Changing an antibody Fv against profilin-2, candidate by candidate

The surface this Fv covered on isoform 2 of profilin-2 was formed by the target's N-terminal and C-terminal helices, a mix of aromatic, aliphatic and charged side chains. All structures and binding effects here were model predictions, so experiments might show something different.

Target sequence: MAGWQSYVDNLMCDGCCQEAAIVGYCDAKYVWAATAGGVFQSITPVEIDMIVGKDREGFFTNGLTLGAKKCSVIRDSLYVDGDCTMDIRTKSQGGEPTYNVAVGRAGRALVIVMGKEGVHAGTINKKTYELALYLKRSVTNLYLAS

Starting Fv: VH: QVQLQESGPGLVKPSETLSLTCTVSGFLIREDAYHWVRQAPGKGLEWLGVIFLDTFKRYNTPFTSRLTISVDTSKNQFSLKLSSVTAADTAVYYCARRDESHDTHWGQGTLVTVSS VL: EIVLTQSPDFQSVTPKEKVTITCRASQSVSIGLHWYQQKPDQSPKLLIKHASELVSGIPSRFSGSGSGTDFTLTINSLEAEDAATYYCQQDESPIITFGQGTKLEIK

Predicted starting complex, target first:
């Protein structure tokens, strides 16, 4: 649906983000829209299950992946009313910078955003939280699922 | 009782920037979506854009290069700037609030005329 | 962009009669379609949200139906105060659009 890509593009406009995605985690468990050329385009159903699964502790020890990119989970409030976000950080490979990532739950979808080098986790969380809440309240497929 | 009131110049010269402010009273700007909509004389309603909280903004496609919507929470106001105006931008401009229950509340509208 | 097409553009009606206004979307909007009333020199007023949910304070003679692409606003016993222009509006897509409007006059 061309409309979902428009939300991804909107997240990219202020120059803080290097990629974003909207991902289904229910019946439509796949990437609905993503920044072209990034790793989020390749997020798999197994990776989605790790994000939304009942085990809310194992990923603190074992990490998780997003499009095969290894990440650490910093904070999990994905199922906490009034928050519905996770904070994640990419792991460095070969001295690369780490990047902050946030996940926001919006009904039947996830909003996932990766910041550029040096962008603080709070900035990325705020952008992710606000879009997720807007979608949950505004888009019928996400509104009815909540 | 929530009230929205548009304010700004009623006359703007071509090529200049149209600036409007919507003042919200009786309610603090929070988790509601705030929209600008316009209506040319004798015509239908045209959605311009929305701002939600601090970071989410969306503009109708013809306006993406000319339109800026912003919020000032300390003044409980949100605003519109439309650059490079022409006579085609003459319209009544409305601000509107959509709350968490999907109800909408509209300002009374303000006519802006673009003329030399 | 989702285009909303209303029918009719204009209707002259007798008080106490039933009025039906239709709205067709160029692609599915599920139930993300809403109805507004606008009287001359006034701002729009929300009547129906999510296709069929009557807004608090709106008279029960107003009702809405439909989903997907075909929607209807019904006024079951028209009153003189209902003379106005009616708009459908969708927000299922990121770009919000309105129908072109239907003007009702009283005979």
């Amino acid at each position: 649906m061309a409309g979902w890509q428009s939300y991804v593009d909107n997240l990219m406009c202020d120059g803080c983000c290097q990629e974003a995605a909207i991902v289904g985690y229910c019946d439509a468990k796949y990437v609905w829209a993503a920044t072209a050329g990034g790793v989020f385009q390749s997020i798999t159903p197994v990776e989605i299950d790790m994000i939304v699964g009942k085990d809310r502790e194992g990923f603190f020890t074992n990490g998780l992946t997003l499009g095969a990119k290894k990440c650490s989970v910093i904070r999990d409030s994905l199922y906490v009313d009034g928050d519905c976000t996770m904070d994640i950080r990419t792991k460095s490979q070969g001295g690369e910078p780490t990047y902050n990532v946030a996940v926001g739950r919006a009904g039947r979808a996830l909003v996932i955003v990766m910041g550029k080098e040096g962008v603080h986790a709070g900035t990325i969380n705020k952008k992710t939280y606000e879009l997720a809440l807007y979608l949950k309240r505004s888009v019928t497929n996400l509104y009815l699922a909540s | 009782q929530v009230q929205l009131q548009e304010s700004g110049p009623g006359l703007v010269k071509p090529s200049e920037t149209l600036s409007l402010t919507c003042t919200v009273s009786g309610f603090l700007i929070r988790e509601d979506a705030y929209h600008w909509v316009r209506q040319a004389p004798g015509k239908g309603l045209e959605w311009l854009g929305v701002i939600f909280l601090d970071t989410f903004k969306r503009y109708n496609t013809p306006f993406t290069s000319r339109l800026t919507i912003s919020v000032d929470t300390s003044k409980n106001q949100f605003s519109l700037k439309l650059s490079s105006v022409t006579a085609a931008d003459t319209a009544v401009y409305y601000c509107a609030r959509r709350d968490e229950s999907h109800d909408t509340h509209w300002g009374q509208g303000t006519l802006v005329t673009v003329s030399s | 962009e989702i285009v909303l097409t209303q029918s009719p553009d204009f209707q002259s009606v007798t008080p106490k009669e039933k009025v039906t206004i239709t709205c067709r979307a160029s692609q599915s909007v599920s139930i993300g379609l809403h109805w507004y009333q606008q009287k001359p020199d006034q701002s729009p007023k929300l009547l129906i949200k999510h296709a069929s949910e009557l807004v608090s304070g709106i008279p029960s003679r107003f009702s809405g139906s439909g989903s997907g692409t075909d929607f209807t606003l019904t006024i079951n016993s028209l009153e003189a105060e209902d003379a106005a222009t009616y708009y459908c509006q969708q927000d299922e897509s990121p770009i919000i659009t309105f129908g072109q409007g239907t003007k009702l006059e009283i005979k």

Binder residues carry H: for the heavy chain or L: for the light chain, target residues have no prefix, and numbering is sequential along each chain. At the start, H:F52 and H:F56 lay against Y134, H:E31 and H:E100 formed salt bridges with R137, and L:P94 rested on G3, S6 and Y7. Each candidate was built on the best design so far, called the reference, and compared with it.

With F to M at position H:56 and K to H at position H:57, predicted recognition was far poorer than in the reference. H:F56 had nestled against Y7, L131 and Y134, and the H:K57 backbone had hydrogen-bonded to N10. No reliable pose emerged, so blaming the lost ring was only an inference.

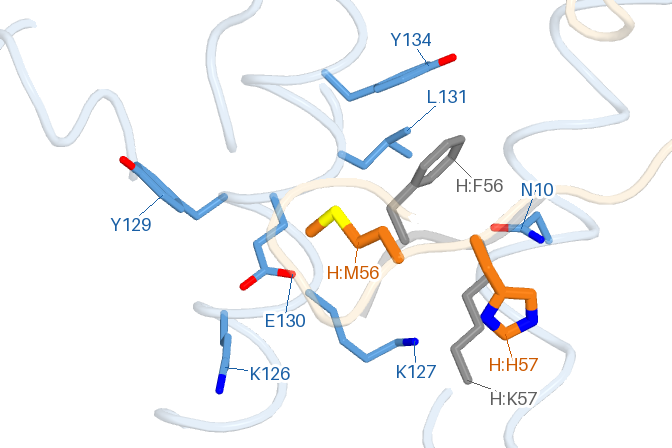
F to M at H:56 and K to H at H:57, laid onto the earlier pose near N10, L131 and Y134, with old side chains gray, new ones orange and target residues blue. Only one of the repeated predictions is pictured each time, with dashes for its possible hydrogen bonds; the description keeps to bonds found in a majority of the models.

Once L to V at position H:53, D to S at position H:54 and G to S at position L:32 were made, binding was expected to decrease. Valine kept the E130 contact, H:S54 hydrogen-bonded to K126 and E130, and L:S32 bonded to T140. The salt bridge from H:54 to K126 was gone, which may have outweighed those bonds and a new bridge from H:D32 to R137.

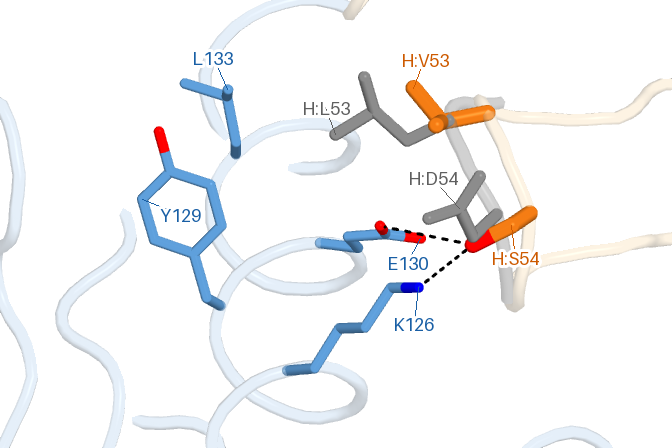
D to S at H:54 and L to V at H:53, near K126 and E130.

Changing D to E at position H:54, S to R at position L:30 and E to W at position L:92 left predicted binding about as it was. Glutamate preserved the K126 salt bridge. L:R30 reached Y143 and L:W92 leaned on T140, but L:H50 lost Y143, so gains and losses perhaps cancelled. The reference stayed.

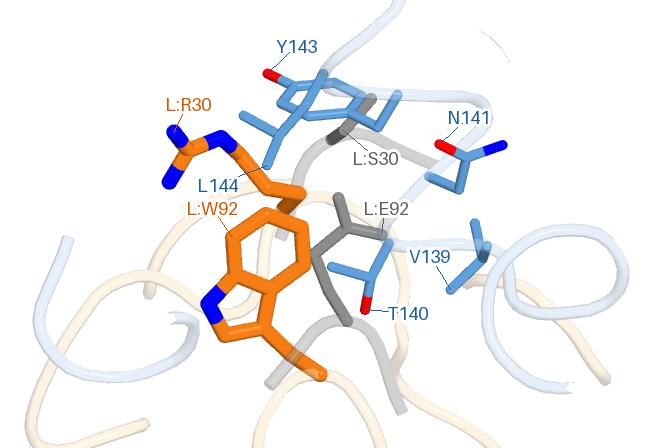
E to W at L:92 and S to R at L:30, near T140 and Y143.

The next candidate paired L to A at position H:53 with R to A at position H:98, which badly hurt modelled binding. H:L53 had rested on E130, while H:R98 had only grazed Y134 and S138. Both changes removed bulk, but without a dependable pose the cause was unclear.

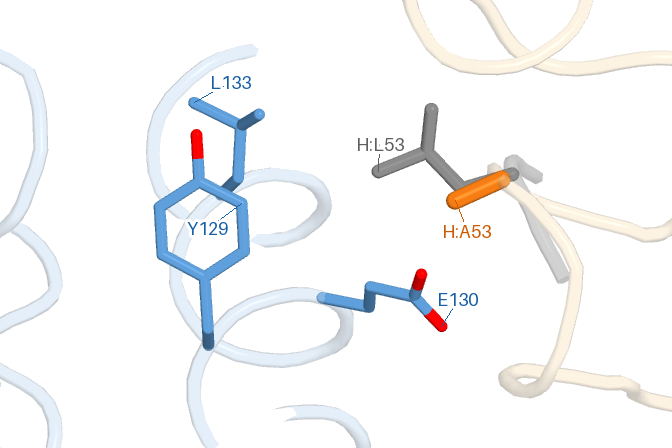
L to A at H:53, near Y129, E130 and L133.

In the candidate with D to E at position H:54 and R to I at position H:58, predicted recognition improved, and both changes were carried forward. H:58 traded a hydrogen bond to S6 for packing against Y134, a suitable partner for a nonpolar side chain, and H:R98 gained a bond to the S138 backbone. H:E54 made no lasting contact here, suggesting that the K126 bridge was dispensable in this arrangement.

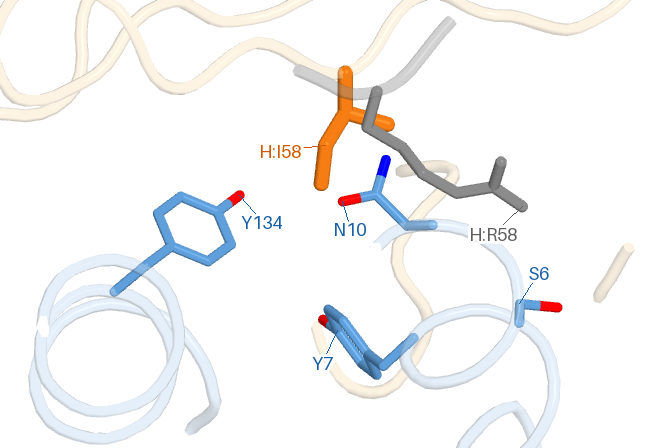
R to I at H:58, near S6, N10 and Y134.

After F to E at position H:52 and R to Y at position H:98, binding was expected to fall sharply. H:F52 had covered L133, Y134 and R137, and H:R98 had held the S138 backbone. The candidate could not be placed with confidence; a carboxylate was plausibly a poor substitute for a ring against leucine and tyrosine.

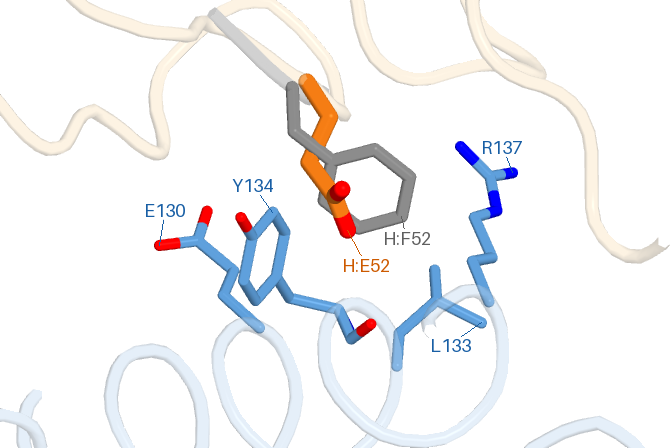
F to E at H:52, near L133, Y134 and R137.

Together, R to Q at position H:98, S to R at position L:30 and E to W at position L:92 weakened predicted binding. H:Q98 lost the S138 bond, L:R30 merely brushed A145, and L:92 exchanged its bond to the N141 backbone for packing on W4. H:H102 also let go of R137 and Y143.

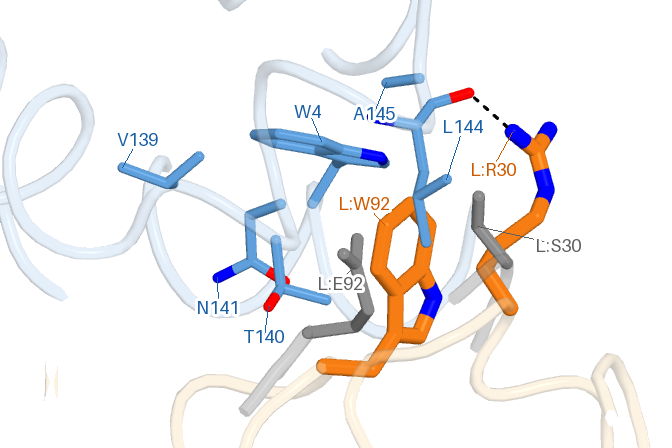
E to W at L:92 and S to R at L:30, near W4, N141 and A145.

Binding was computed for F to R at position H:52, R to I at position H:98 and S to D at position L:93, which hurt it greatly. The changes removed the ring beside Y134 and the arginine bonded to S138, and put an acid where L:S93 had skimmed G3 and Y7. No trustworthy pose was available to separate these effects.

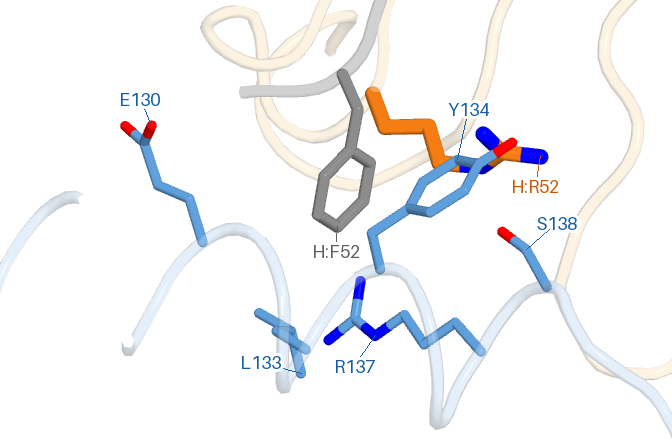
F to R at H:52, laid onto the earlier pose near L133, Y134 and R137.

With S to R at position L:30 alone, predicted recognition was poorer than in the reference. Serine had hardly reached N141, whereas arginine packed and hydrogen-bonded there. It also came close to the target's R108, and repulsion between the two positive charges may have cost more than the new contacts returned.

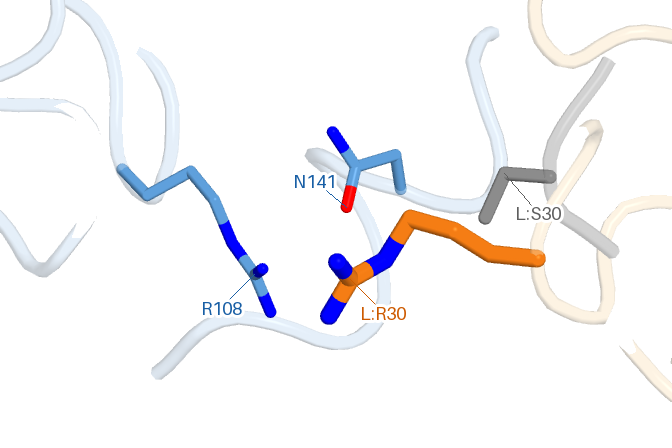
S to R at L:30, near R108 and N141.

Once H to D at position H:102 was introduced, binding was expected to drop steeply. Histidine had bonded to the R137 backbone and lain against R137 and Y143. Aspartate scarcely touched R137, and light-chain contacts with Y143 and N141 were lost too. An opposite charge apparently could not replace the ring's fit.

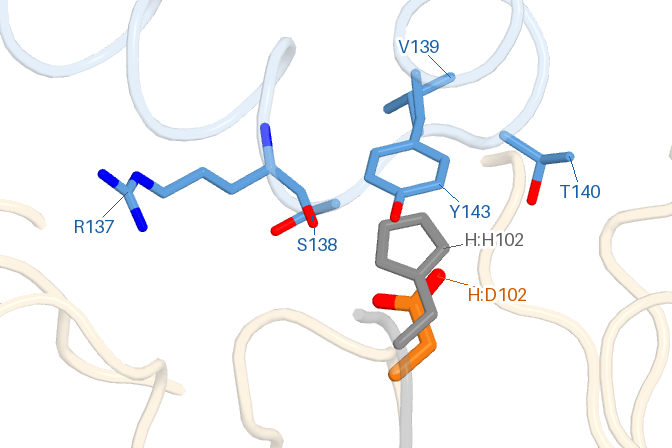
H to D at H:102, near R137 and Y143.

Changing T to V at position H:55, R to T at position H:98 and H to F at position L:50 greatly weakened predicted binding. Valine lacked the hydroxyl that had bonded to E130, and threonine was probably too short to reach S138. L:H50 had sat against T140, Y143 and L144, but the pose was too uncertain to show what phenylalanine did.

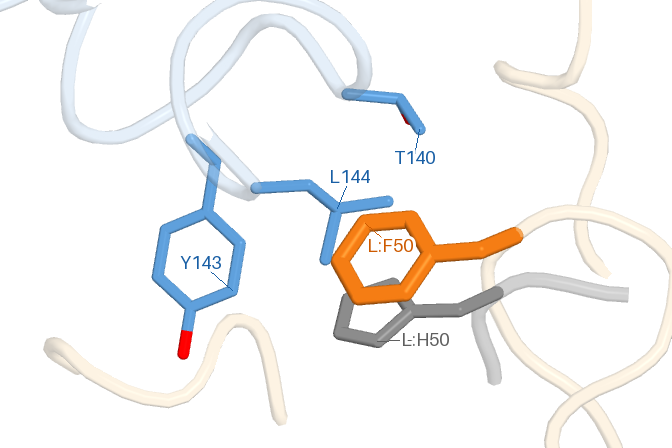
H to F at L:50, near T140, Y143 and L144.

Another candidate combined I to Q at position H:58, S to Y at position L:30 and E to Q at position L:92, which greatly helped modelled binding and gave a new reference. H:Q58 left Y134 to hydrogen-bond with N10. L:Y30 settled on M1 and L142, and L:Q92 swapped N141 for a bond to T140 and a backbone bond to Y7. H:E54 also bridged to K126, although H:H102 lost R137. Amides can both donate and accept hydrogen bonds, which may have suited these polar sites, but no single change could take the credit.

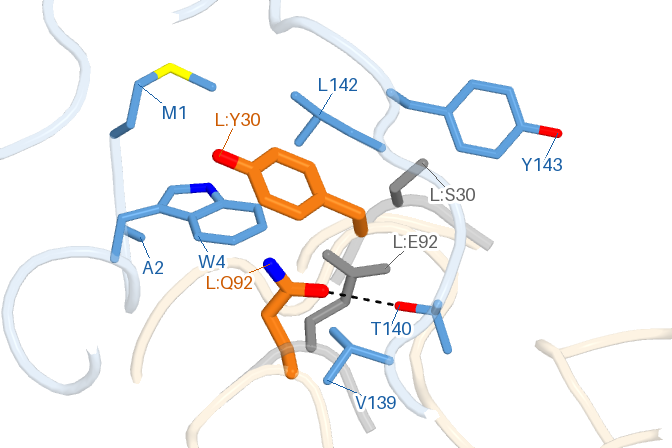
E to Q at L:92 and S to Y at L:30, near M1, T140 and L142.

In the candidate carrying only F to R at position H:52, predicted recognition was far poorer. Phenylalanine had lain on L133 and Y134, while arginine ended up at L142 and Y143 with the binder in a different pose. This suggested that the ring helped anchor the whole arrangement.

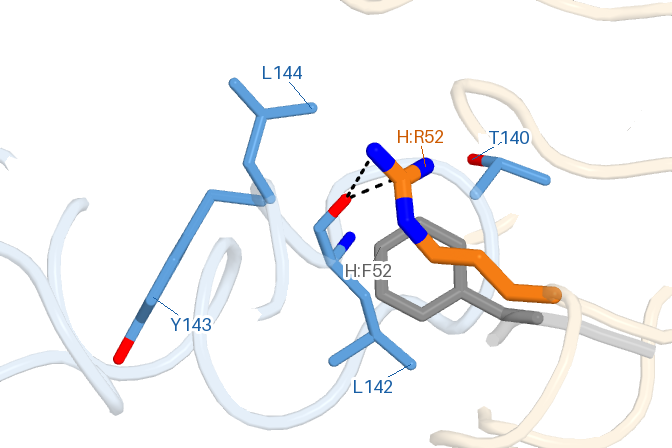
F to R at H:52, with the old binder laid onto the new pose near L142 and Y143.

With P to A at position L:94, binding was expected to increase, and the change was kept. Alanine retained the packing against S6 and Y7 and added a backbone hydrogen bond to S6, while neighbouring L:S93 gained bonds to both residues. Proline has no backbone NH and restricts loop shape, so replacing it probably allowed this network to form.

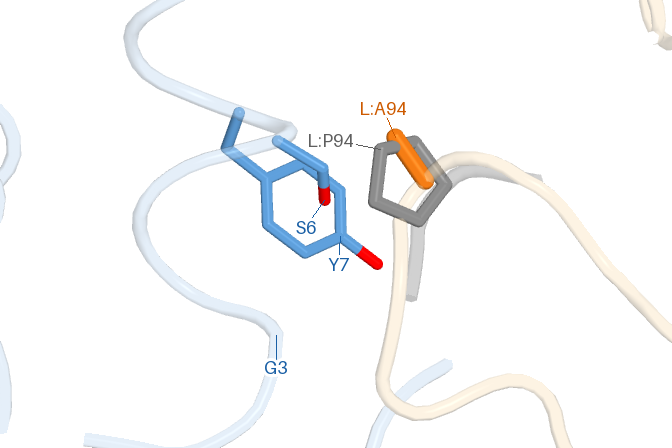
P to A at L:94, near G3, S6 and Y7.

Making S to Q at position L:28, H to W at position L:50 and D to N at position L:91 left predicted binding roughly level, and none was kept. All three original residues had been at the fringe of contact. L:W50 now met S138 and L142, L:N91 bonded to the S138 backbone, and L:Q28 found no steady partner. The contacts did not explain the lack of gain.

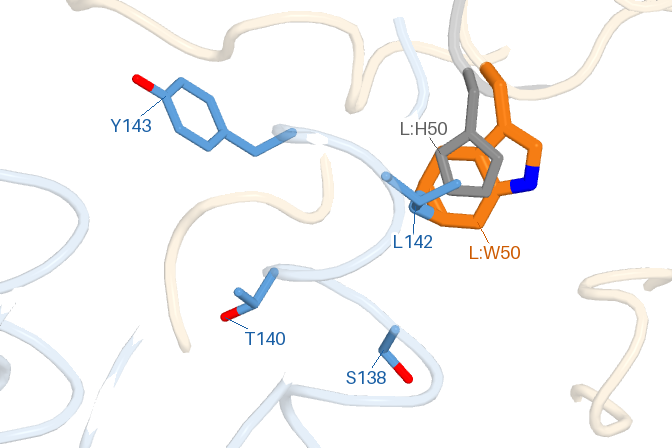
H to W at L:50, near S138 and L142.

Binding was modelled for E to W at position H:54, F to L at position H:56 and Y to F at position L:30, which hurt it severely. H:W54 lost K126 and E130, and adjacent H:T55 loosened from both. H:L56 still touched L131 and Y134 but no longer N10. L:Y30 had by then been bonded to W4 and packed against W4 and L144; lacking the hydroxyl, L:F30 lay on N141 instead.

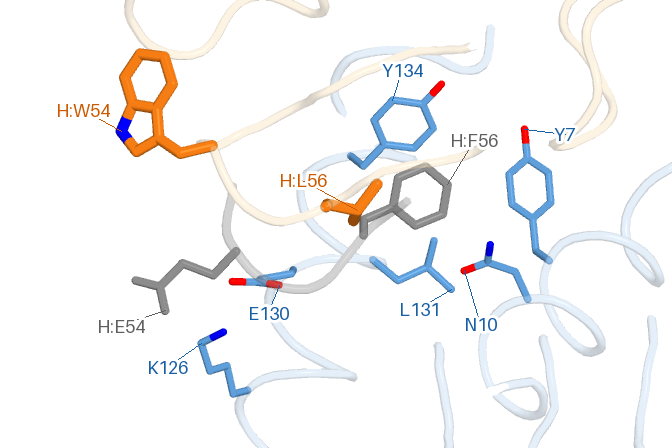
F to L at H:56 and E to W at H:54, near K126, E130, L131 and Y134.

With S to F at position L:93, predicted recognition was about equal to that of the reference, which was retained. Serine's hydrogen bonds to S6 and Y7 gave way to ring contacts with G3, W4 and Y7, seemingly an even trade.

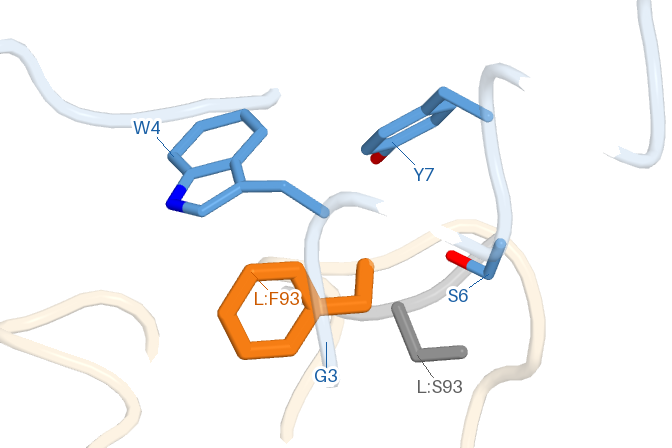
S to F at L:93, near G3, W4, S6 and Y7.

The best design overall was predicted to bind far better than the start. It carried D to E at position H:54, R to Q at position H:58, S to Y at position L:30, E to Q at position L:92 and P to A at position L:94.

Final Fv: VH: QVQLQESGPGLVKPSETLSLTCTVSGFLIREDAYHWVRQAPGKGLEWLGVIFLETFKQYNTPFTSRLTISVDTSKNQFSLKLSSVTAADTAVYYCARRDESHDTHWGQGTLVTVSS VL: EIVLTQSPDFQSVTPKEKVTITCRASQSVYIGLHWYQQKPDQSPKLLIKHASELVSGIPSRFSGSGSGTDFTLTINSLEAEDAATYYCQQDQSAIITFGQGTKLEIK

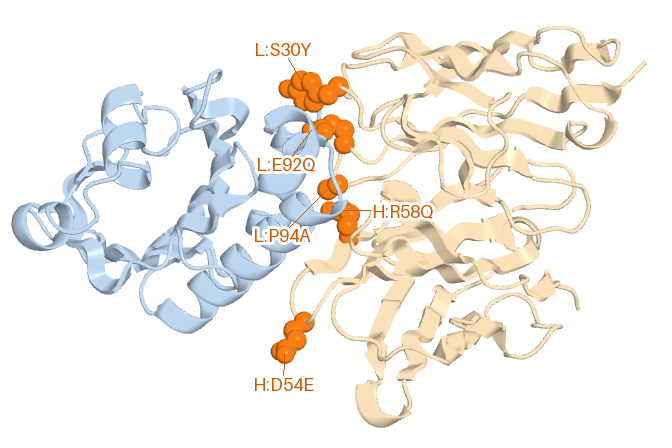
The whole final complex, with the target pale blue, the binder pale orange and side chains that differ from the start as orange spheres.

On the C-terminal helix, the predictions favored aromatic rings at H:52 and H:56 against L131, L133 and Y134. Around them sat polar partners: an acid at H:54 for K126, a hydroxyl at H:55 for E130, and the unvaried acids at H:31 and H:100 for R137. On the N-terminal side, they favored glutamine at H:58 for N10, tyrosine at L:30 and glutamine at L:92 near W4, which all arrived together, plus a small residue with a free backbone NH at L:94 for S6. L:93 accepted either serine or phenylalanine.

The predictions argued against a charge at H:52, aspartate at H:102 and arginine at L:30 when it lay near R108. They also favored keeping H:R98, which ended up bonded to Y134 and S138: every candidate that replaced it fared worse, although it was never changed alone.